The target is a bacterial cupin domain-containing protein.

Target sequence: MLWISEAGGLTQFGAFIEVLQPGSRSSIKHWHSAEDEMVYVLEGEIVLIEGDTKTVLRPGDAATFQAGVPIGHFLENRSSKATQCLIVGTRAEVDTITYPDHDRVCHRDRSLPDDIWTNGAGEPASSPY

Starting minibinder sequence: QKKKKIFNPEDYGVDPDDPLAVILFFLGLMAEAAEEGDQEEVKELFQMLIDFLKERGAVKIVN

The predicted pose of the binder on its target:
Amino acid sequence: MLWISEAGGLTQFGAFIEVLQPGSRSSIKHWHSAEDEMVYVLEGEIVLIEGDTKTVLRPGDAATFQAGVPIGHFLENRSSKATQCLIVGTRAEVDTITYPDHDRVCHRDRSLPDDIWTNGAGEPASSPY
Amino acid sequence: QKKKKIFNPEDYGVDPDDPLAVILFFLGLMAEAAEEGDQEEVKELFQMLIDFLKERGAVKIVN
């Protein structure tokens, strides 16, 4: 993972290059209440999972994920070669990250040192990490 | 640069048909806005980038 934005002390967005080895996923399936995301494929082939939908992305393809849209997403490398993607995301002071397949919500307040985790009903729960 | 300026990549020597060049152009503008603490401008610039790519490049809409 190559971080582009942190070298300059940026706090309102992040941009980095993510390398995914064959068989790897970018993350647990999730969506954000307050942060927009974009993925741009630099090299290789990657599968975008959105809810139950699968889309193959190739170099030059992009995907966007608007904040508040409640469709969990992640990337999965189902090819035999490493892939490289440019990932850009806005950063909000307060955000929730919902993990629909794990019954978990991450409550993030960037002014605080730690995230707070609940299940979908709002009850305290352990981090899935 | 003023909030009223039009951010046309071609005015800065950026090929509008090269999606990576356009992305890097807007990331640079976003970095300047972030350095000034203008969170609203960062969001507006990101939306401008997304809109530009939808018009001229390969962008798959997530919804």

All structures and binding changes described here were predicted by a computational model, and none was observed in an experiment.

The first mutant changed Lys60 to Ile in the binder's C-terminal loop, and it ranked lower than the starting design. Lys60 had rested against the target's Thr55, Leu57 and Asp61. Isoleucine kept the latter two and a backbone hydrogen bond with target Ala62, but no longer reached Thr55. A long, positively charged side chain probably suited this site beside an aspartate better.

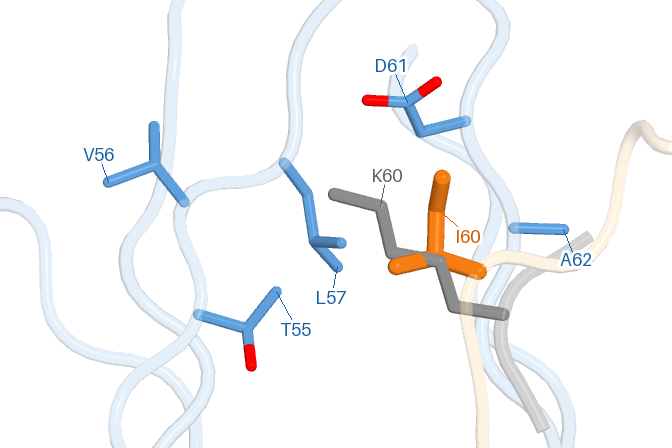
Binder Lys60 to Ile near target Thr55, Leu57, Asp61 and Ala62, with the old side chain gray, the new one orange and target residues blue. Each close-up shows one of several predicted models, with close polar atoms joined by dashes; the text goes by what most predictions agree on, which may be fewer bonds.

Ala31 to Tyr in the first helix, together with Phe46 to Leu in the second, gave a predicted loss. Tyrosine touched target Leu10, as alanine had. Phe46 had spanned the target's Asp36, Glu37, Met38, Val88 and Thr90, whereas the smaller leucine met only Asp36. Losing the broad aromatic ring seemed the likelier cause, although the edits were not separated.

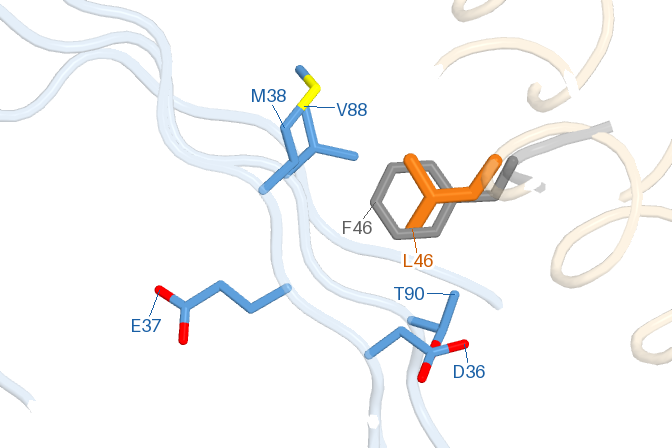
Binder Phe46 to Leu amid target Asp36, Glu37, Met38, Val88 and Thr90.

A mutant combining Ala34 to Ser in the first helix with Ala58 to Val in the C-terminal loop was predicted to bind more tightly. Serine stayed against target Gln12 and Phe13 and added hydrogen bonds to the backbone of Thr11 and Gln12. Valine preserved a backbone bond with target Ala62 while reaching the ring of Tyr40, and binder Ile61 gained a backbone bond with target Thr64. Either edit could have helped, and both entered the parent sequence, the running best on which new mutants were built.

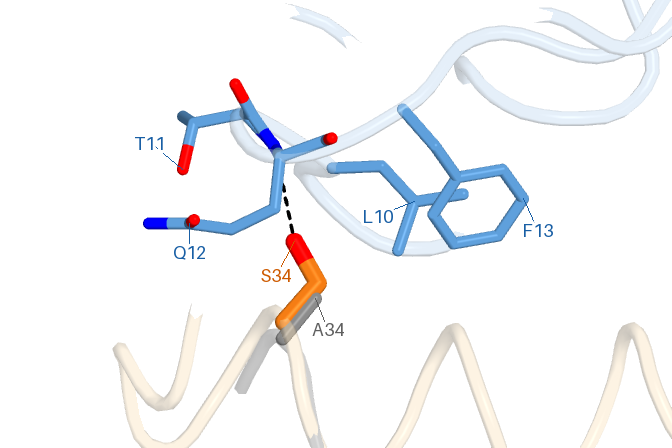
Binder Ala34 to Ser beside target Thr11, Gln12 and Phe13.

Changing Ser34 to Tyr along with Ile50 to Ser, in the second helix, was expected to reduce affinity. Tyrosine spread along target Gly9 to Gln12 and found new hydrogen bonds, but gave up serine's bonds and the contact with target Phe13. Ser50 only grazed target Thr64, which isoleucine had covered, and binder Ile61 lost its bond to that residue. Although binder Lys43 gained a salt bridge with target Asp36, the additions apparently did not repay the losses.

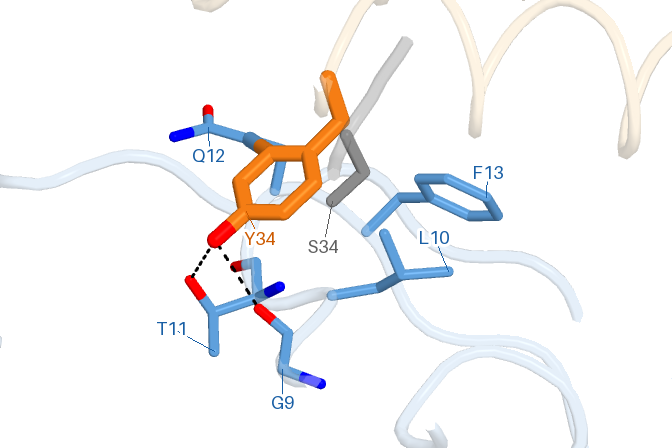
Binder Ser34 to Tyr along target Gly9 through Phe13.

With Ser34 to Arg and, in the second helix, Val42 to Lys, the design ranked far lower than the parent sequence. No reliable bound arrangement emerged, so the new contacts could not be assessed. Both old residues had sat against target Gln12 and Phe13, and crowding two long, positive side chains there may have disrupted the fit.

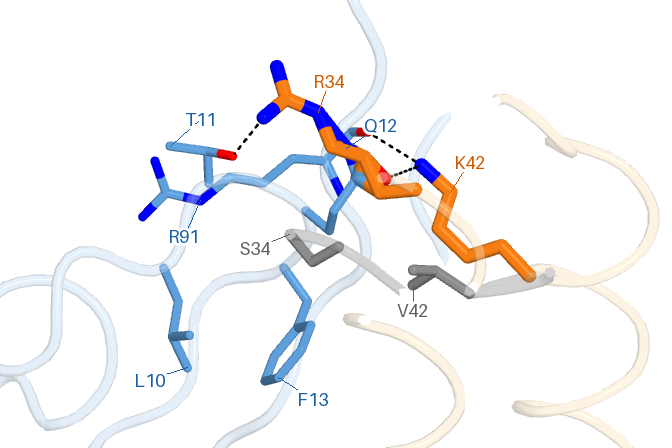
Binder Ser34 to Arg and Val42 to Lys with target Gln12, Phe13 and Arg91.

Two edits in the C-terminal loop, Val59 to Tyr and Asn63 to Ser, produced a large predicted loss. Tyrosine kept valine's contact with target Thr64, adding a hydrogen bond to it and a contact with Ala63. However, Asn63 had bonded to target Glu50 and the backbone of Thr64 and Gln66, while serine merely brushed Glu50 and Thr53. Binder Ile61 also lost its backbone bond, suggesting that the tail had loosened from the target strand.

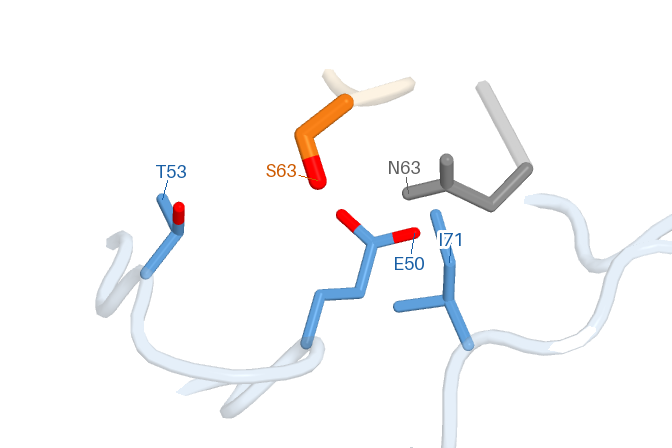
Binder Asn63 to Ser near target Glu50, Thr53 and Ile71, with the old binder overlaid on the new pose.

The mutant carrying Leu20 to Val in the first helix and Leu49 to Trp in the second was predicted to bind more weakly. The shorter valine lost leucine's hold on target Tyr40 and Leu42. Tryptophan extended beyond target Met38 to Leu86 and Val88, while binder Ile23 shifted from target Met38 to Leu86 and binder Val58 left target Tyr40. Either the shortening or the added bulk could have disturbed this hydrophobic patch.

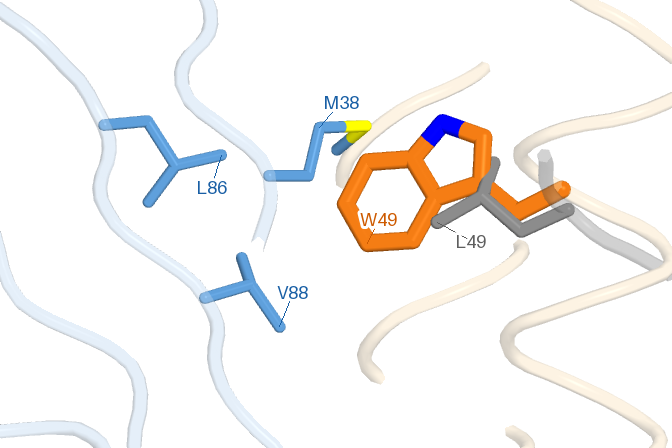
Binder Leu49 to Trp beside target Met38, Leu86 and Val88.

Ile61 to Ser, a single edit in the C-terminal loop, brought a large predicted gain. Isoleucine had leaned on target Leu48 and Thr55; serine instead lay against Ala63, still hydrogen-bonding to the backbone of Thr64. The backbones of binder Val62 and Asn63 formed new bonds to target Glu50 and Thr64, respectively, though Asn63 lost its own hold on Glu50. A small polar residue plausibly let the tail settle better along the strand. Ser61 was carried forward.

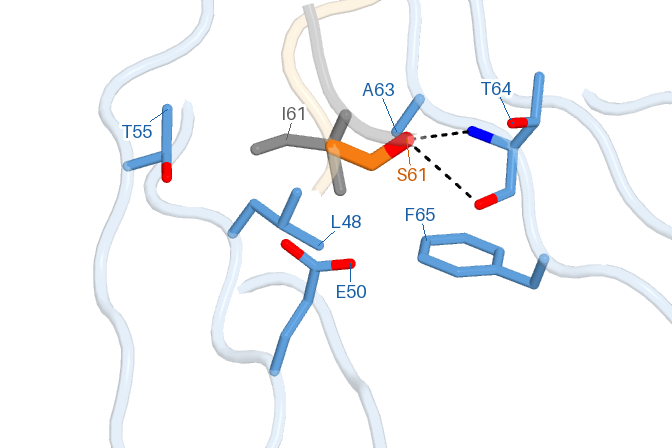
Binder Ile61 to Ser among target Leu48, Thr55, Ala63 and Thr64.

Ile50 to Val with Asn63 to Gln left the ranking about the same. Valine still touched target Thr64, and glutamine retained the contact with target Val69, though not the backbone bond to Thr64. These chemically conservative edits appeared to be tolerated, but they were not kept.

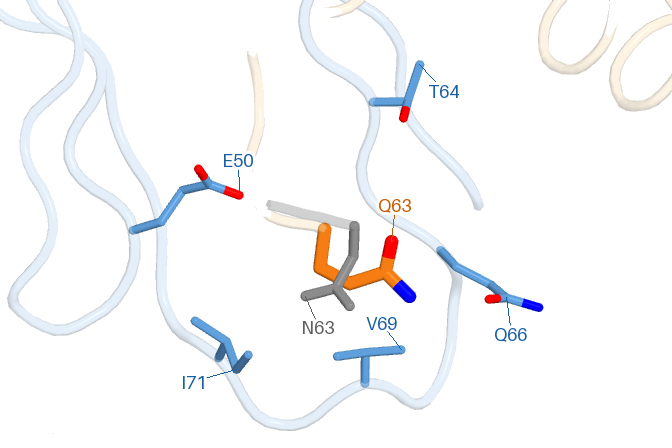
Binder Asn63 to Gln near target Glu50, Thr64 and Val69.

In the second helix, Lys43 to Arg and Met48 to Gln were together expected to enhance affinity. Lys43 had no stable partner in the parent sequence, whereas arginine formed a salt bridge with target Asp36 and a hydrogen bond to the backbone of target Ala34. Its guanidinium group can serve several acceptors at once, which offered a possible explanation. Position 48 made no lasting target contact before or after, but an indirect contribution could not be excluded. Both edits joined the parent sequence.

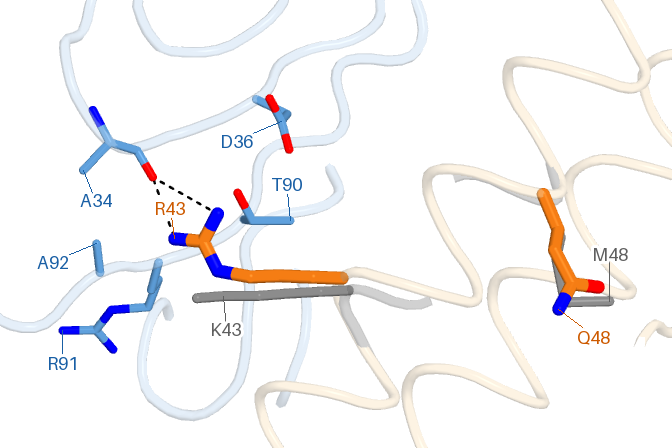
Binder Lys43 to Arg and Met48 to Gln with target Ala34, Asp36, Thr90 and Arg91.

Phe46 to Tyr and Lys54 to Glu, also in the second helix, made little difference to predicted binding and were not adopted. Tyrosine retained most of phenylalanine's packing and hydrogen-bonded to the backbone of target Glu37 and Met38. Either residue at position 54 only skimmed target Thr64. The new bonds may simply have offset the cost of removing a hydroxyl from water.

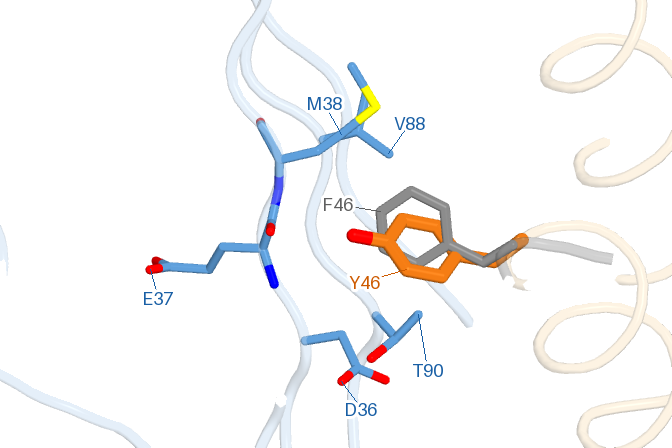
Binder Phe46 to Tyr amid target Asp36, Glu37, Met38, Val88 and Thr90.

The mutant with Ser61 to Ile was predicted to bind far more weakly. Serine's contact with target Ala63 and bond to Thr64 gave way to glancing contacts with Ala62 and Thr64. Binder Val62 took up backbone pairing with target Ala62 as binder Val58 lost it, and binder Val59 and Lys60 parted from target Thr64 and Leu57, respectively. The tail seemed to have slipped along the strand, reinforcing the case for serine.

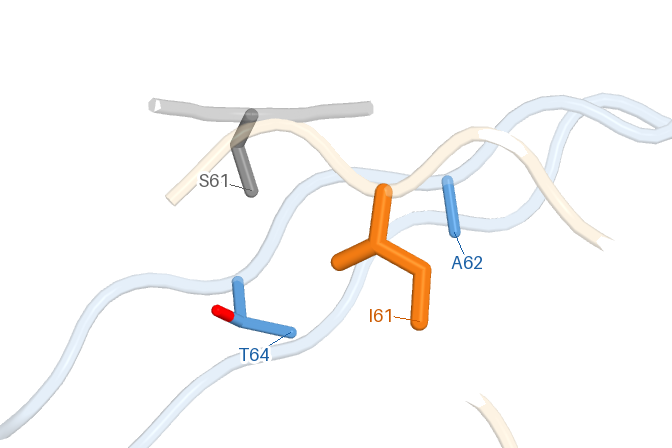
Binder Ser61 to Ile near target Ala62 and Thr64, with the old binder overlaid on the new pose.

Pairing Leu20 to Val with Leu49 to Glu led to a predicted loss. Valine kept target Tyr40 this time but lost Leu42, and glutamate scarcely met target Met38, against which leucine had packed. A carboxylate is a poor partner for a nonpolar side chain. Still, both mutants altered at position 49 also carried Val20, so neither position could be blamed alone.

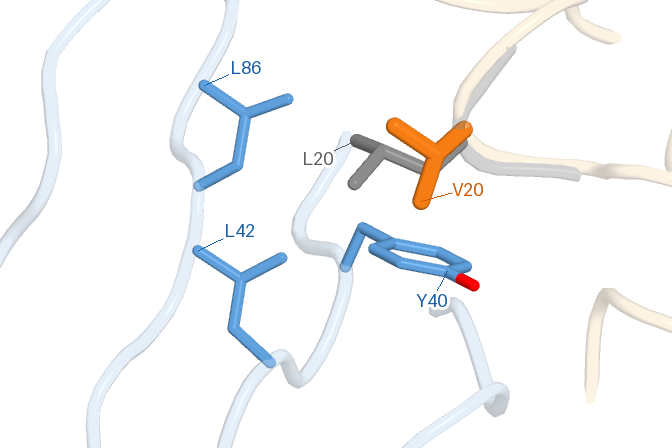
Binder Leu20 to Val beside target Tyr40, Leu42 and Leu86.

Ile23 to Met in the first helix, combined with Phe46 to Tyr, ranked lower. Methionine kept isoleucine's contacts with target Met38 and Tyr40 and added Leu86, while tyrosine again bonded to the backbone of target Glu37. Binder Leu49, however, lost target Met38. Since Tyr46 had been tolerated earlier, the flexible methionine was the likelier cause, perhaps by unsettling neighboring side chains.

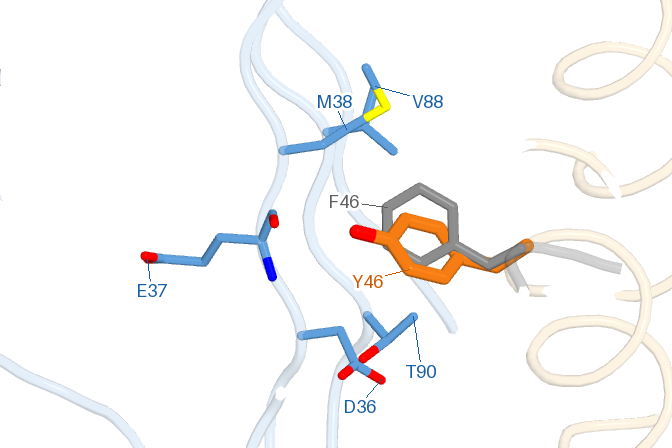
Binder Phe46 to Tyr with target Asp36 through Met38, Val88 and Thr90.

On its own, Lys54 to Glu left predicted affinity essentially unchanged and was not retained. Both side chains made only marginal contact with target Thor64, consistent with a peripheral site indifferent to charge. Binder Arg43 lost its bonds to target Ala34 and Asp36 without evident penalty, which cast doubt on their importance.

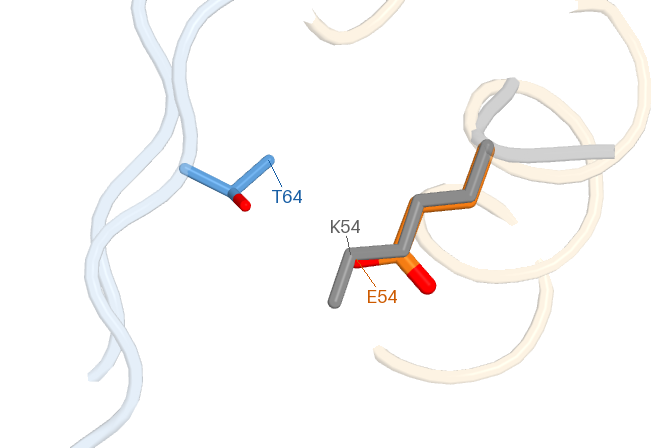
Binder Lys54 to Glu near target Thr64.

Asn63 to Ser alone ranked about level with the parent sequence, which stayed in place. Serine lost the side-chain hydrogen bond to target Glu50 but kept the backbone bond to it and the contact with target Ile71. This pointed toward Tyr59 as the source of the earlier large predicted loss, although the parent sequence had since changed.

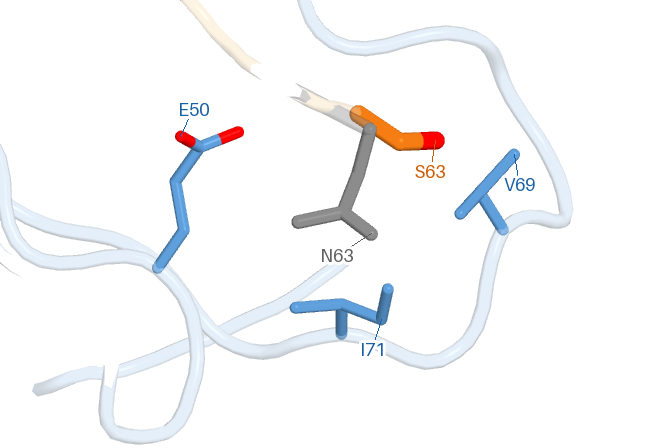
Binder Asn63 to Ser near target Glu50, Val69 and Ile71.

For Asn63 to Gln, no appreciable change in binding was predicted. Glutamine still hydrogen-bonded to target Glu50, moved its backbone bond to target Thr64, and exchanged target Ile71 for Phe65 and Val69. The terminal residue seemed to have several comparable resting places, and asparagine was retained.

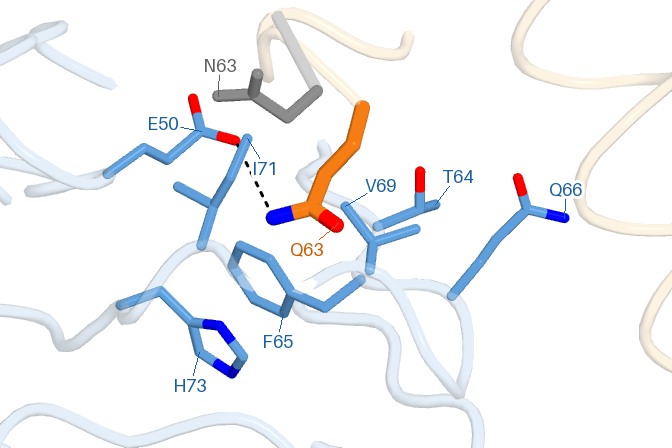
Binder Asn63 to Gln among target Glu50, Thr64, Phe65, Val69 and Ile71.

Gln1 to Asn, at the binder's N terminus, ranked about the same and was not kept. Neither residue engaged the target consistently. Binder Arg43 again lost its bonds to target Ala34 and Asp36, a change that contacts at the edited site did not explain.

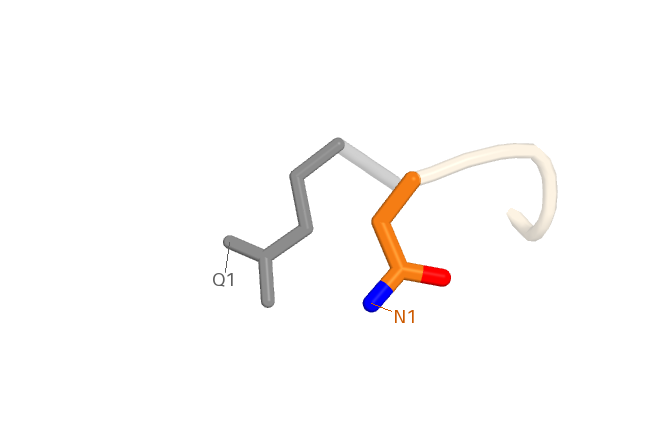
Binder Gln1 to Asn, with no target residue close enough to be drawn.

The best design overall carried Ala34 to Ser, Lys43 to Arg, Met48 to Gln, Ala58 to Val and Ile61 to Ser. It ranked far higher than the starting design, and its interface was predicted with confidence.

Final sequence: QKKKKIFNPEDYGVDPDDPLAVILFFLGLMAEASEEGDQEEVRELFQQLIDFLKERGVVKSVN

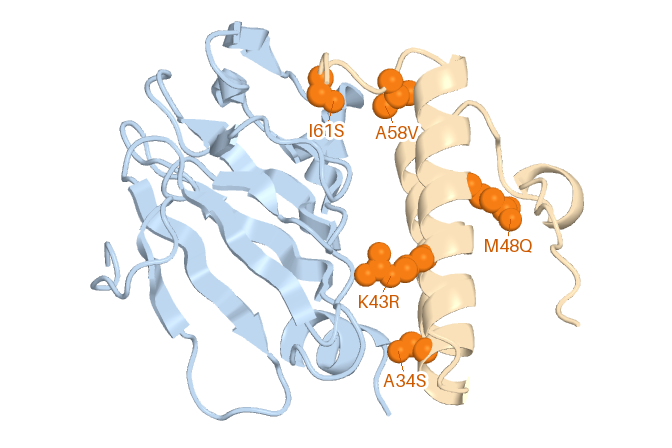
The final complex, with the target pale blue, the binder pale orange and side chains that differ from the start as orange spheres.

The predictions favored a binder with a nonpolar helical face: Pro19, Leu20, Ile23, Leu27 and Leu49 over the target's Met38, Tyr40, Leu42 and Val88, plus an aromatic ring, Phe or Tyr, at binder position 46. Mutants that shrank, enlarged or charged parts of this face generally ranked lower, though always through paired edits. Beside target Gln12 and Phe13, a small residue such as serine appeared preferable to tyrosine or arginine at binder position 34. Arginine at binder position 43, facing target Asp36, had more tentative support.

The predictions also favored a tail hydrogen-bonded along the target strand from Ala62 to Thr64. Here the clearest preferences, each isolated by a single edit, were for binder Ser61 and Lys60 over isoleucine. Valines suited binder positions 58 and 59, with tyrosine at 59 probably best avoided, while positions 1, 54 and 63 tolerated the polar replacements tried singly.